# Nanobody mutations against a DUF1801 domain-containing protein

The site on this Pleomorphochaeta sp. protein, a DUF1801 domain-containing protein, posed a mixed chemical problem. Its strands and loops presented positively charged lysines and arginines alongside tyrosines, aliphatic side chains and exposed backbone. A binder had to cover the nonpolar surface while leaving the charges and hydrogen-bonding groups satisfied. All structures and binding effects described here were predicted by computation, and none was measured in the laboratory.

Target sequence: MEKKKISVQEYINNCRDEAKPWLEEIFKYIEKKYPSLESKILYSLPGYNFKNNYLIFGANKSYLSIHTRVLTLIDEGESYFHHINRGKGCIRIRYNQKDNMEPLKKYIDLIISNSE

Starting nanobody (VHH, 119 residues): QVQLVESGGGLVQAGGSLRLSCAASGITFSNYAMGWYRQAPGKERELVAGISWDSELIYYADSVKGRFTISRDNAKNTVYLQMNSLKPEDTAVYYCAAGKGDFDKVDYWGQGTQVTVSS

Co-folded model of the target and the binder:
Amino acid sequence: MEKKKISVQEYINNCRDEAKPWLEEIFKYIEKKYPSLESKILYSLPGYNFKNNYLIFGANKSYLSIHTRVLTLIDEGESYFHHINRGKGCIRIRYNQKDNMEPLKKYIDLIISNSE
Amino acid sequence: QVQLVESGGGLVQAGGSLRLSCAASGITFSNYAMGWYRQAPGKERELVAGISWDSELIYYADSVKGRFTISRDNAKNTVYLQMNSLKPEDTAVYYCAAGKGDFDKVDYWGQGTQVTVSS
């Protein structure tokens, strides 16, 4: 077992209950589809580091935040989701908007494909 | 050519404050994560604080949480470290760092500025 995966699993195990299903499904999706990627803790949050980008997830009080370095990916990401807010470098998805899970997987694919 | 130039170091008594600045040139500053590392004599260089390109992600080492504050001003190409409640254990050379990802790889280093905290 990789130490970095254990650290990400520890984050997921200890995060708020509303965030757990989101993070568990997201990391399972990425691990299955992109088995060469290694998850790690970045800025005290779970995610993935790339040569020219990152993909980091934050378990906030009422929303999951998805952080990336590329502003155009944030701009494009707004069209993927229903009723979301954005920051300068992140997309914010409320936990109760469960119909955003499948769009989030597509958005993750977009970020990863533009990070290599 | 890339330059990161630190300033604001010096001698201060325990309990005091200092503000470090790092002016960057030769990079598109708004594309970089910025950080502060420190190295005390006989110790390895350690990451003290880091701030993402958009300031939405911030890291602090446990030893400085609640006492140090990192910030950036992209209009001035400058990153800051406000150091309050300084302790003798904070004595070190402080280095500005720039990178595009997390801080396990630093693309550019500053020359360092000495901070000395007397008891």

Residues are numbered sequentially along each chain, without an antibody numbering scheme. In the starting model, the binder's CDR1 reached target Arg69, CDR2 stretched from target Tyr43 to Lys88 and Arg92, and CDR3 met target Lys40, Tyr43 and Arg69. A script chose the mutations. Each mutant was compared with the parent sequence, meaning the best design up to that point.

Mutant 1. Introducing Asp54Met into the binder's CDR2 lowered its predicted affinity. The aspartate had rested against target Lys88 and hydrogen-bonded to the backbone of Gly89. Methionine reached target Leu71 and made a backbone hydrogen bond to Lys88, but the Gly89 bond was gone. Binder Trp53 also lost its contact with that loop, and binder Glu56 traded its salt bridge to target Arg92 for contact with Lys88. The longer side chain probably unsettled its neighbors, and the parent sequence was kept.

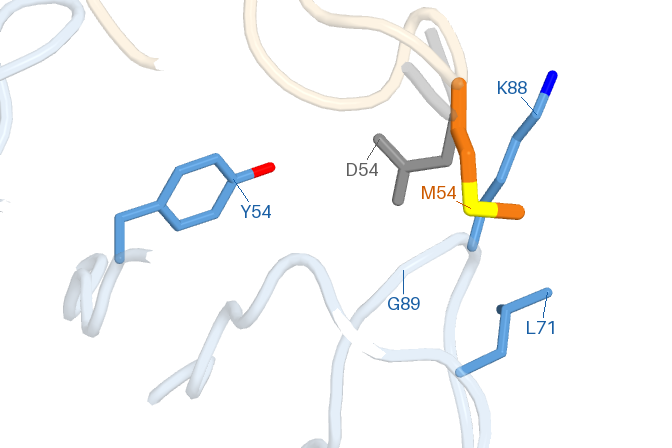
Asp54Met near target Leu71, Lys88 and Gly89, with the old side chain in gray, the new one in orange and target residues in blue. Here and below, any dashes link polar atoms that lie close in one sampled model; the discussion ignores those that don't recur across predictions.

Mutant 2. There was reason to expect that Trp53Gln, in CDR2, made binding weaker. Tryptophan had lain against target Arg69, Lys88 and Gly89 and donated a hydrogen bond to the backbone of Thr68, whereas glutamine only grazed target Tyr43, Tyr54 and Arg69. Binder Asn31 and Asp54 lost their contacts too, although binder Glu56 now touched target Lys88. A flexible amide seemed a poor substitute for a broad ring, and the mutation was dropped.

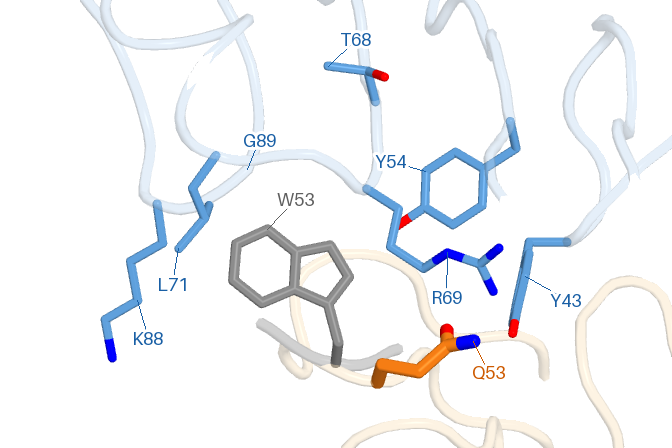
Trp53Gln with target Thr68, Arg69, Lys88 and Gly89.

Mutant 3. By the model's reckoning, the CDR3 mutant Lys100Arg bound about as well as the parent sequence. Arginine lay against target Arg69 as lysine had. The backbone hydrogen bond to Arg69 disappeared, while one formed from the backbone of binder Gly101 to target Tyr43. The two long, basic side chains appeared interchangeable, and lysine stayed.

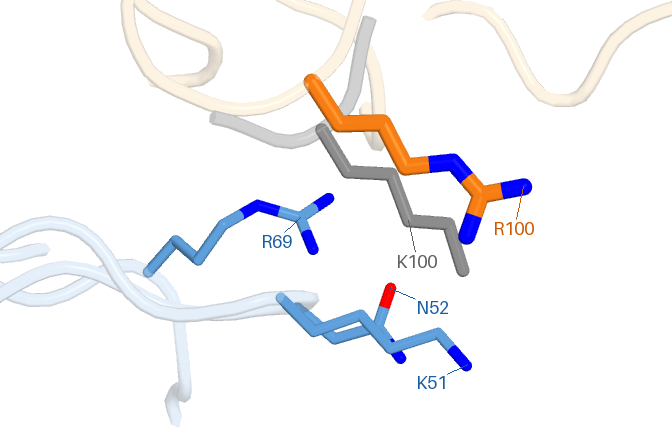
Lys100Arg beside target Lys51, Asn52 and Arg69.

Mutant 4. In the Asn31Asp mutant, the binder's predicted hold on the target was essentially unchanged. This CDR1 residue hydrogen-bonded to target Arg69 through its backbone both before and after. The added negative charge formed no salt bridge, which suggested that mere proximity to the arginine was not enough. Asparagine was retained.

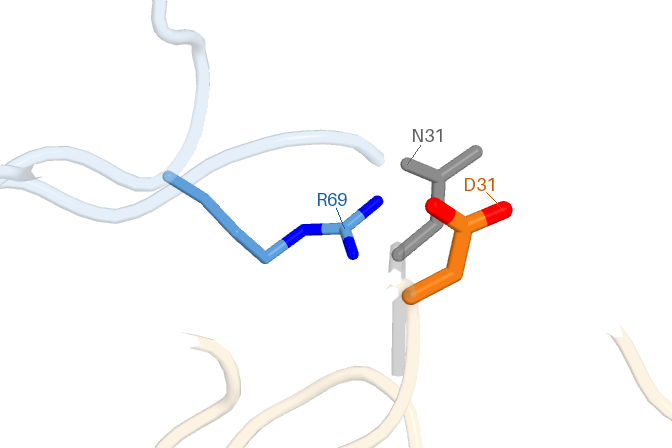
Asn31Asp beside target Arg69.

Mutant 5. As a result of Ser52Arg, in CDR2, predicted affinity decreased. The small serine had sat against target Tyr43. Arginine instead lay along target Tyr54 and hydrogen-bonded to it and to the backbone of Thr68, and the whole binder shifted. Binder Asp54 gained a bond to the backbone of target Lys88, but binder Asn31 lost its bond to target Arg69, binder Lys100 no longer lay against that arginine, and binder Leu57 left target Tyr54. Making room for arginine apparently cost more than its new bonds returned, so serine stayed.

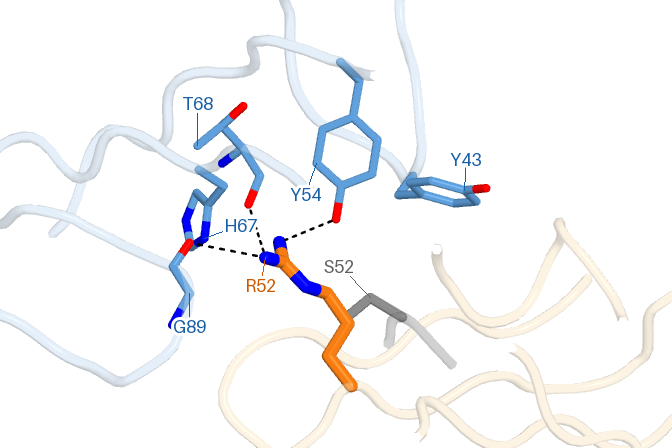
Ser52Arg among target Tyr43, Tyr54, His67 and Thr68.

Mutant 6. Introducing Asp54Tyr sharply lowered predicted affinity, and the mutation was discarded. The binder could no longer be placed reliably, so nothing could be said about what replaced the aspartate's contacts with target Lys88 and Gly89. Taken with the methionine result, this suggested little room for bulk beside that loop.

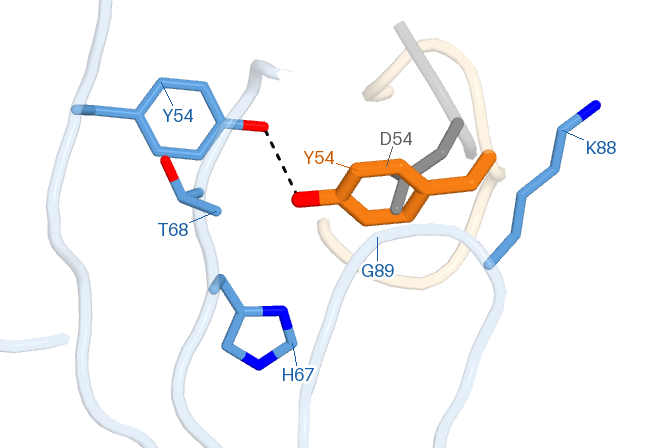
Asp54Tyr near target Thr68, Lys88 and Gly89.

Mutant 7. Ser52Lys was expected to make binding much weaker. Where serine had nestled against target Tyr43, lysine left the model without a trustworthy binding arrangement. Like arginine, it brought length and positive charge toward an already basic site, and either could have been responsible. The parent sequence stood.

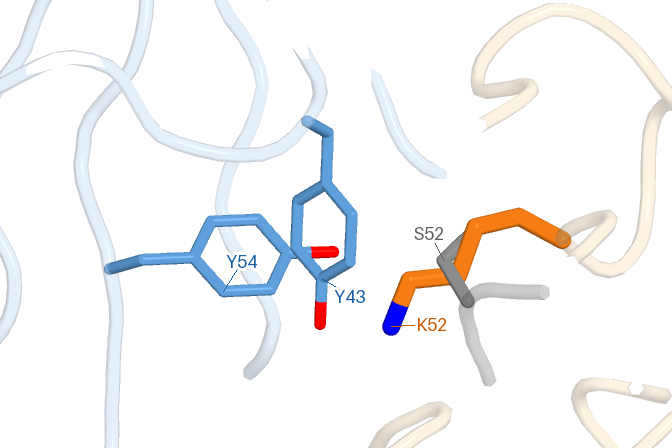
Ser52Lys with target Tyr43 and Tyr54.

Mutant 8. The model rated Trp53Phe a stronger binder than the parent sequence. Phenylalanine gave up the hydrogen bond to the backbone of target Thr68 and the contacts with Lys88 and Gly89, but stayed against Arg69 and reached the helix residue Leu71. Binder Gly101 gained a backbone hydrogen bond to target Tyr43, while binder Lys100 no longer rested on Arg69. The smaller ring plausibly fitted the nonpolar surface of Leu71 and the Arg69 stem better, and the tryptophan's hydrogen bond appeared dispensable. This mutant became the parent sequence.

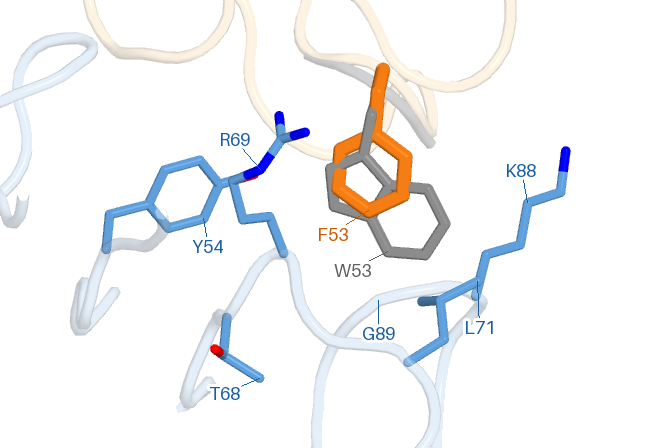
Trp53Phe with target Thr68, Arg69, Leu71, Lys88 and Gly89.

Mutant 9. In the Asp54Ser mutant, the modelled hold on the target was stronger. Serine kept the contact with target Lys88 but not the hydrogen bond to the Gly89 backbone. Binder Glu56 took over that bond and also settled against target Gly87. Binder Lys100 returned to target Arg69, while binder Phe103 left target Tyr43. A small, neutral residue may have let the nearby glutamate approach the loop without a competing negative charge. The mutation was carried forward alongside Trp53Phe.

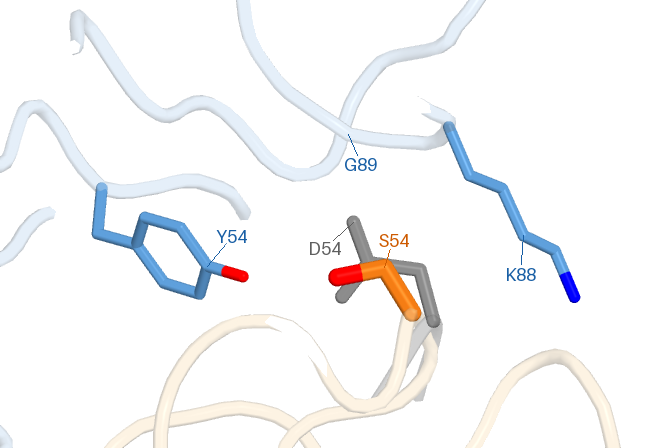
Asp54Ser beside target Lys88 and Gly89.

Mutant 10. With Ser52Tyr, computed affinity fell steeply. Serine's contact with target Tyr43 gave way to a complex too uncertain to interpret. Tyrosine is uncharged, so size was the simplest explanation common to all the substitutions tried at this position. Serine was again kept.

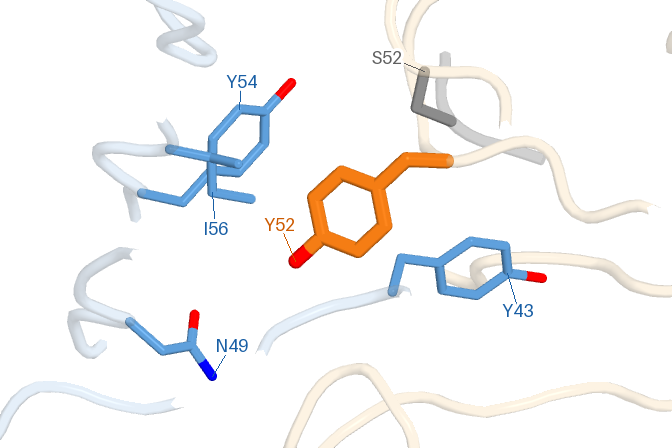
Ser52Tyr among target Tyr43, Asn49, Tyr54 and Ile56.

Mutant 11. Introducing Leu57Ile into CDR2 greatly lowered predicted affinity. Leucine had fitted among target Tyr43, Tyr54, Ile56 and His67, but its isomer yielded no dependable placement of the binder. Isoleucine branches closer to the backbone, so this largely aromatic patch may have required leucine's shape as well as its hydrophobicity. The mutation was not adopted.

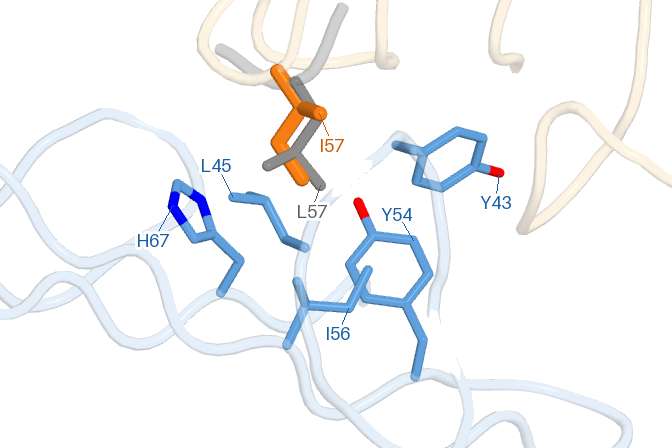
Leu57Ile among target Tyr43, Leu45, Tyr54, Ile56 and His67.

Mutant 12. There was reason to expect weaker binding from Lys100Phe. Phenylalanine lay against target Arg69 as lysine had and added a backbone hydrogen bond to it, while binder Phe103 regained target Tyr43. These contacts did not explain the decline. Since arginine had been tolerated, the position perhaps suited a flexible, charged side chain, and lysine remained.

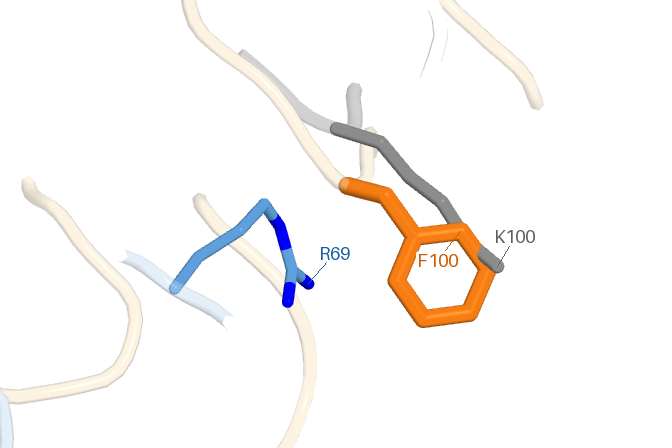
Lys100Phe beside target Arg69.

Mutant 13. By the model's reckoning, Phe53Leu was a weaker binder than the parent sequence. Leucine still touched target Arg69 but no longer reached Leu71. Together with the glutamine result, this suggested that the position needed a flat aromatic face, which can also interact favorably with arginine. Phenylalanine was kept.

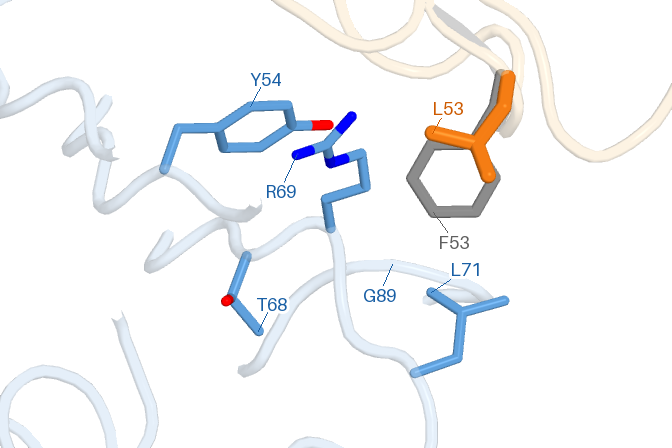
Phe53Leu with target Arg69, Leu71 and Gly89.

Mutant 14. In the CDR1 mutant Ala33Val, the predicted hold on the target was far weaker. Alanine had only brushed target Tyr43. Valine pressed against it, while binder Ser52, Gly101 and Asp102 lost their contacts with that tyrosine. Binder Phe103 regained Tyr43, and binder Asp102 came to rest against target Asn49. The contacts alone did not account for so large a drop, though a branched, nonpolar group may have been ill suited to the polar groups nearby. The mutation was set aside.

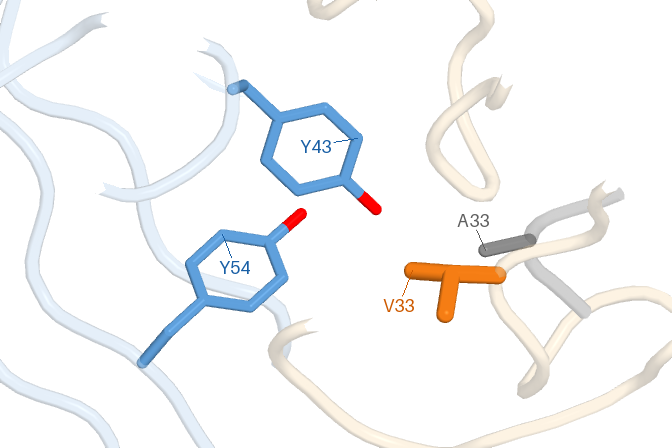
Ala33Val beside target Tyr43 and Tyr54.

Mutant 15. After Asn31Gln, predicted affinity held about level. The backbone hydrogen bond to target Arg69 was lost, and glutamine made only glancing contact with that residue. As with aspartate, the result suggested that this position contributed little. The parent sequence did not change.

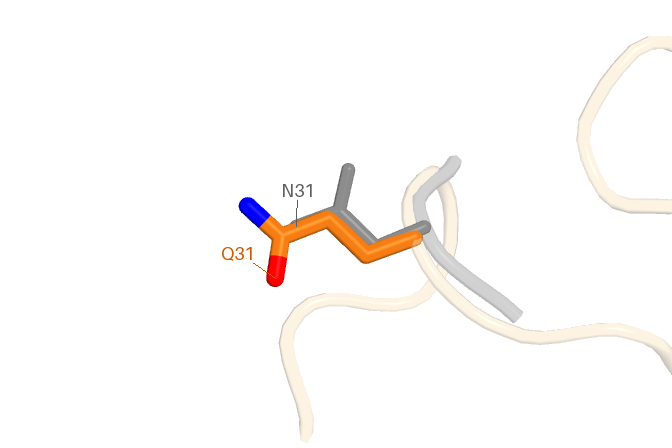
Asn31Gln in close-up, with no target residue near enough to be drawn.

Mutant 16. Introducing Ser54Ala lowered predicted affinity. Both residues touched target Lys88 and no other contact changed, so the contacts offered no explanation. Smallness alone was evidently insufficient, and the hydroxyl may have helped through solvation or the shape of CDR2. Serine was retained.

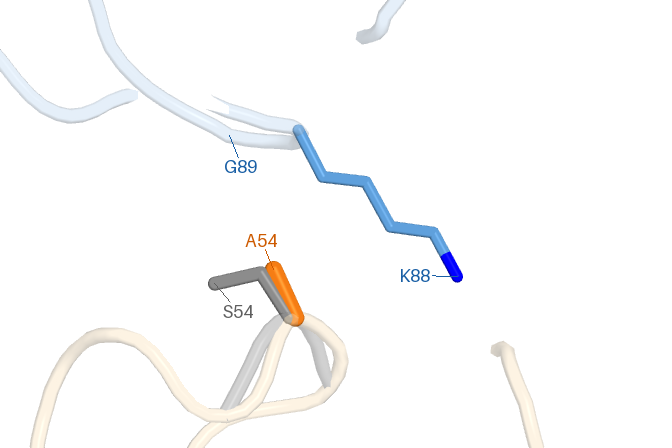
Ser54Ala beside target Lys88 and Gly89.

Mutant 17. Ala33Asp was expected to make binding stronger. In place of alanine's faint contact with target Tyr43, aspartate hydrogen-bonded to target Tyr43 and Tyr54 and formed a salt bridge with Arg69. Binder Ser52, Gly101 and Asp102 lost their Tyr43 contacts just as they had with valine, so those losses could not explain the opposite outcomes. The likely difference was the carboxylate, which could satisfy the tyrosine hydroxyls and the arginine's charge together. This mutant became the parent sequence.

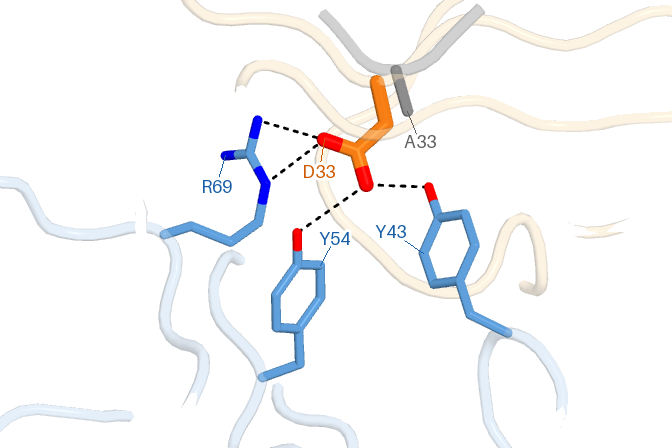
Ala33Asp with target Tyr43, Tyr54 and Arg69.

The best design overall was Ala33Asp/Trp53Phe/Asp54Ser. It was predicted to bind far better than the starting nanobody, and its interface was modelled with confidence.

Final sequence: QVQLVESGGGLVQAGGSLRLSCAASGITFSNYDMGWYRQAPGKERELVAGISFSSELIYYADSVKGRFTISRDNAKNTVYLQMNSLKPEDTAVYYCAAGKGDFDKVDYWGQGTQVTVSS

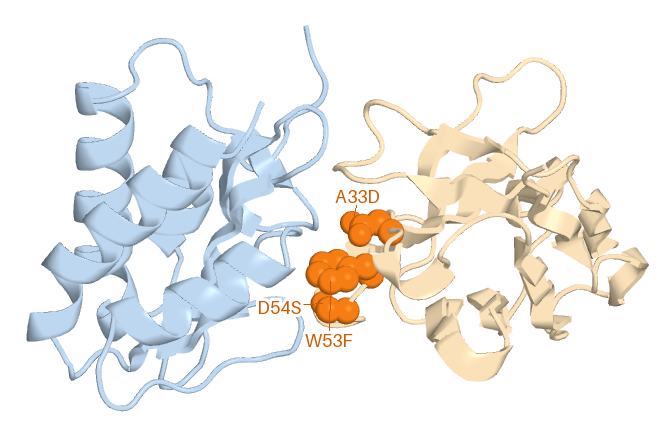
The final complex, with the target in pale blue, the binder in pale orange and the side chains that differ from the start as orange spheres.

The predictions favored a binder that met this target's charges with well-placed acids and its nonpolar patches with closely fitting shapes. Binder position 33 did best with aspartate, facing target Tyr43, Tyr54 and Arg69. Position 53 did best with phenylalanine against target Arg69 and Leu71, and position 54 with small, polar serine beside target Lys88. Position 52 favored its small serine, and position 57 its leucine against target Tyr43, Tyr54 and His67. Position 100 accepted lysine or arginine, while position 31 tolerated each polar replacement tried. The rest of the modelled interface was never mutated: binder Glu56 paired with target Arg92, binder Asp102 and Asp104 paired with target Lys40, and binder Tyr59 and Phe103 lay against target Tyr43. The predictions argued against bulk at binder positions 52 and 54, branching next to the backbone at 33 and 57, loss of the aromatic ring at 53, loss of the hydroxyl at 54, and phenylalanine at 100.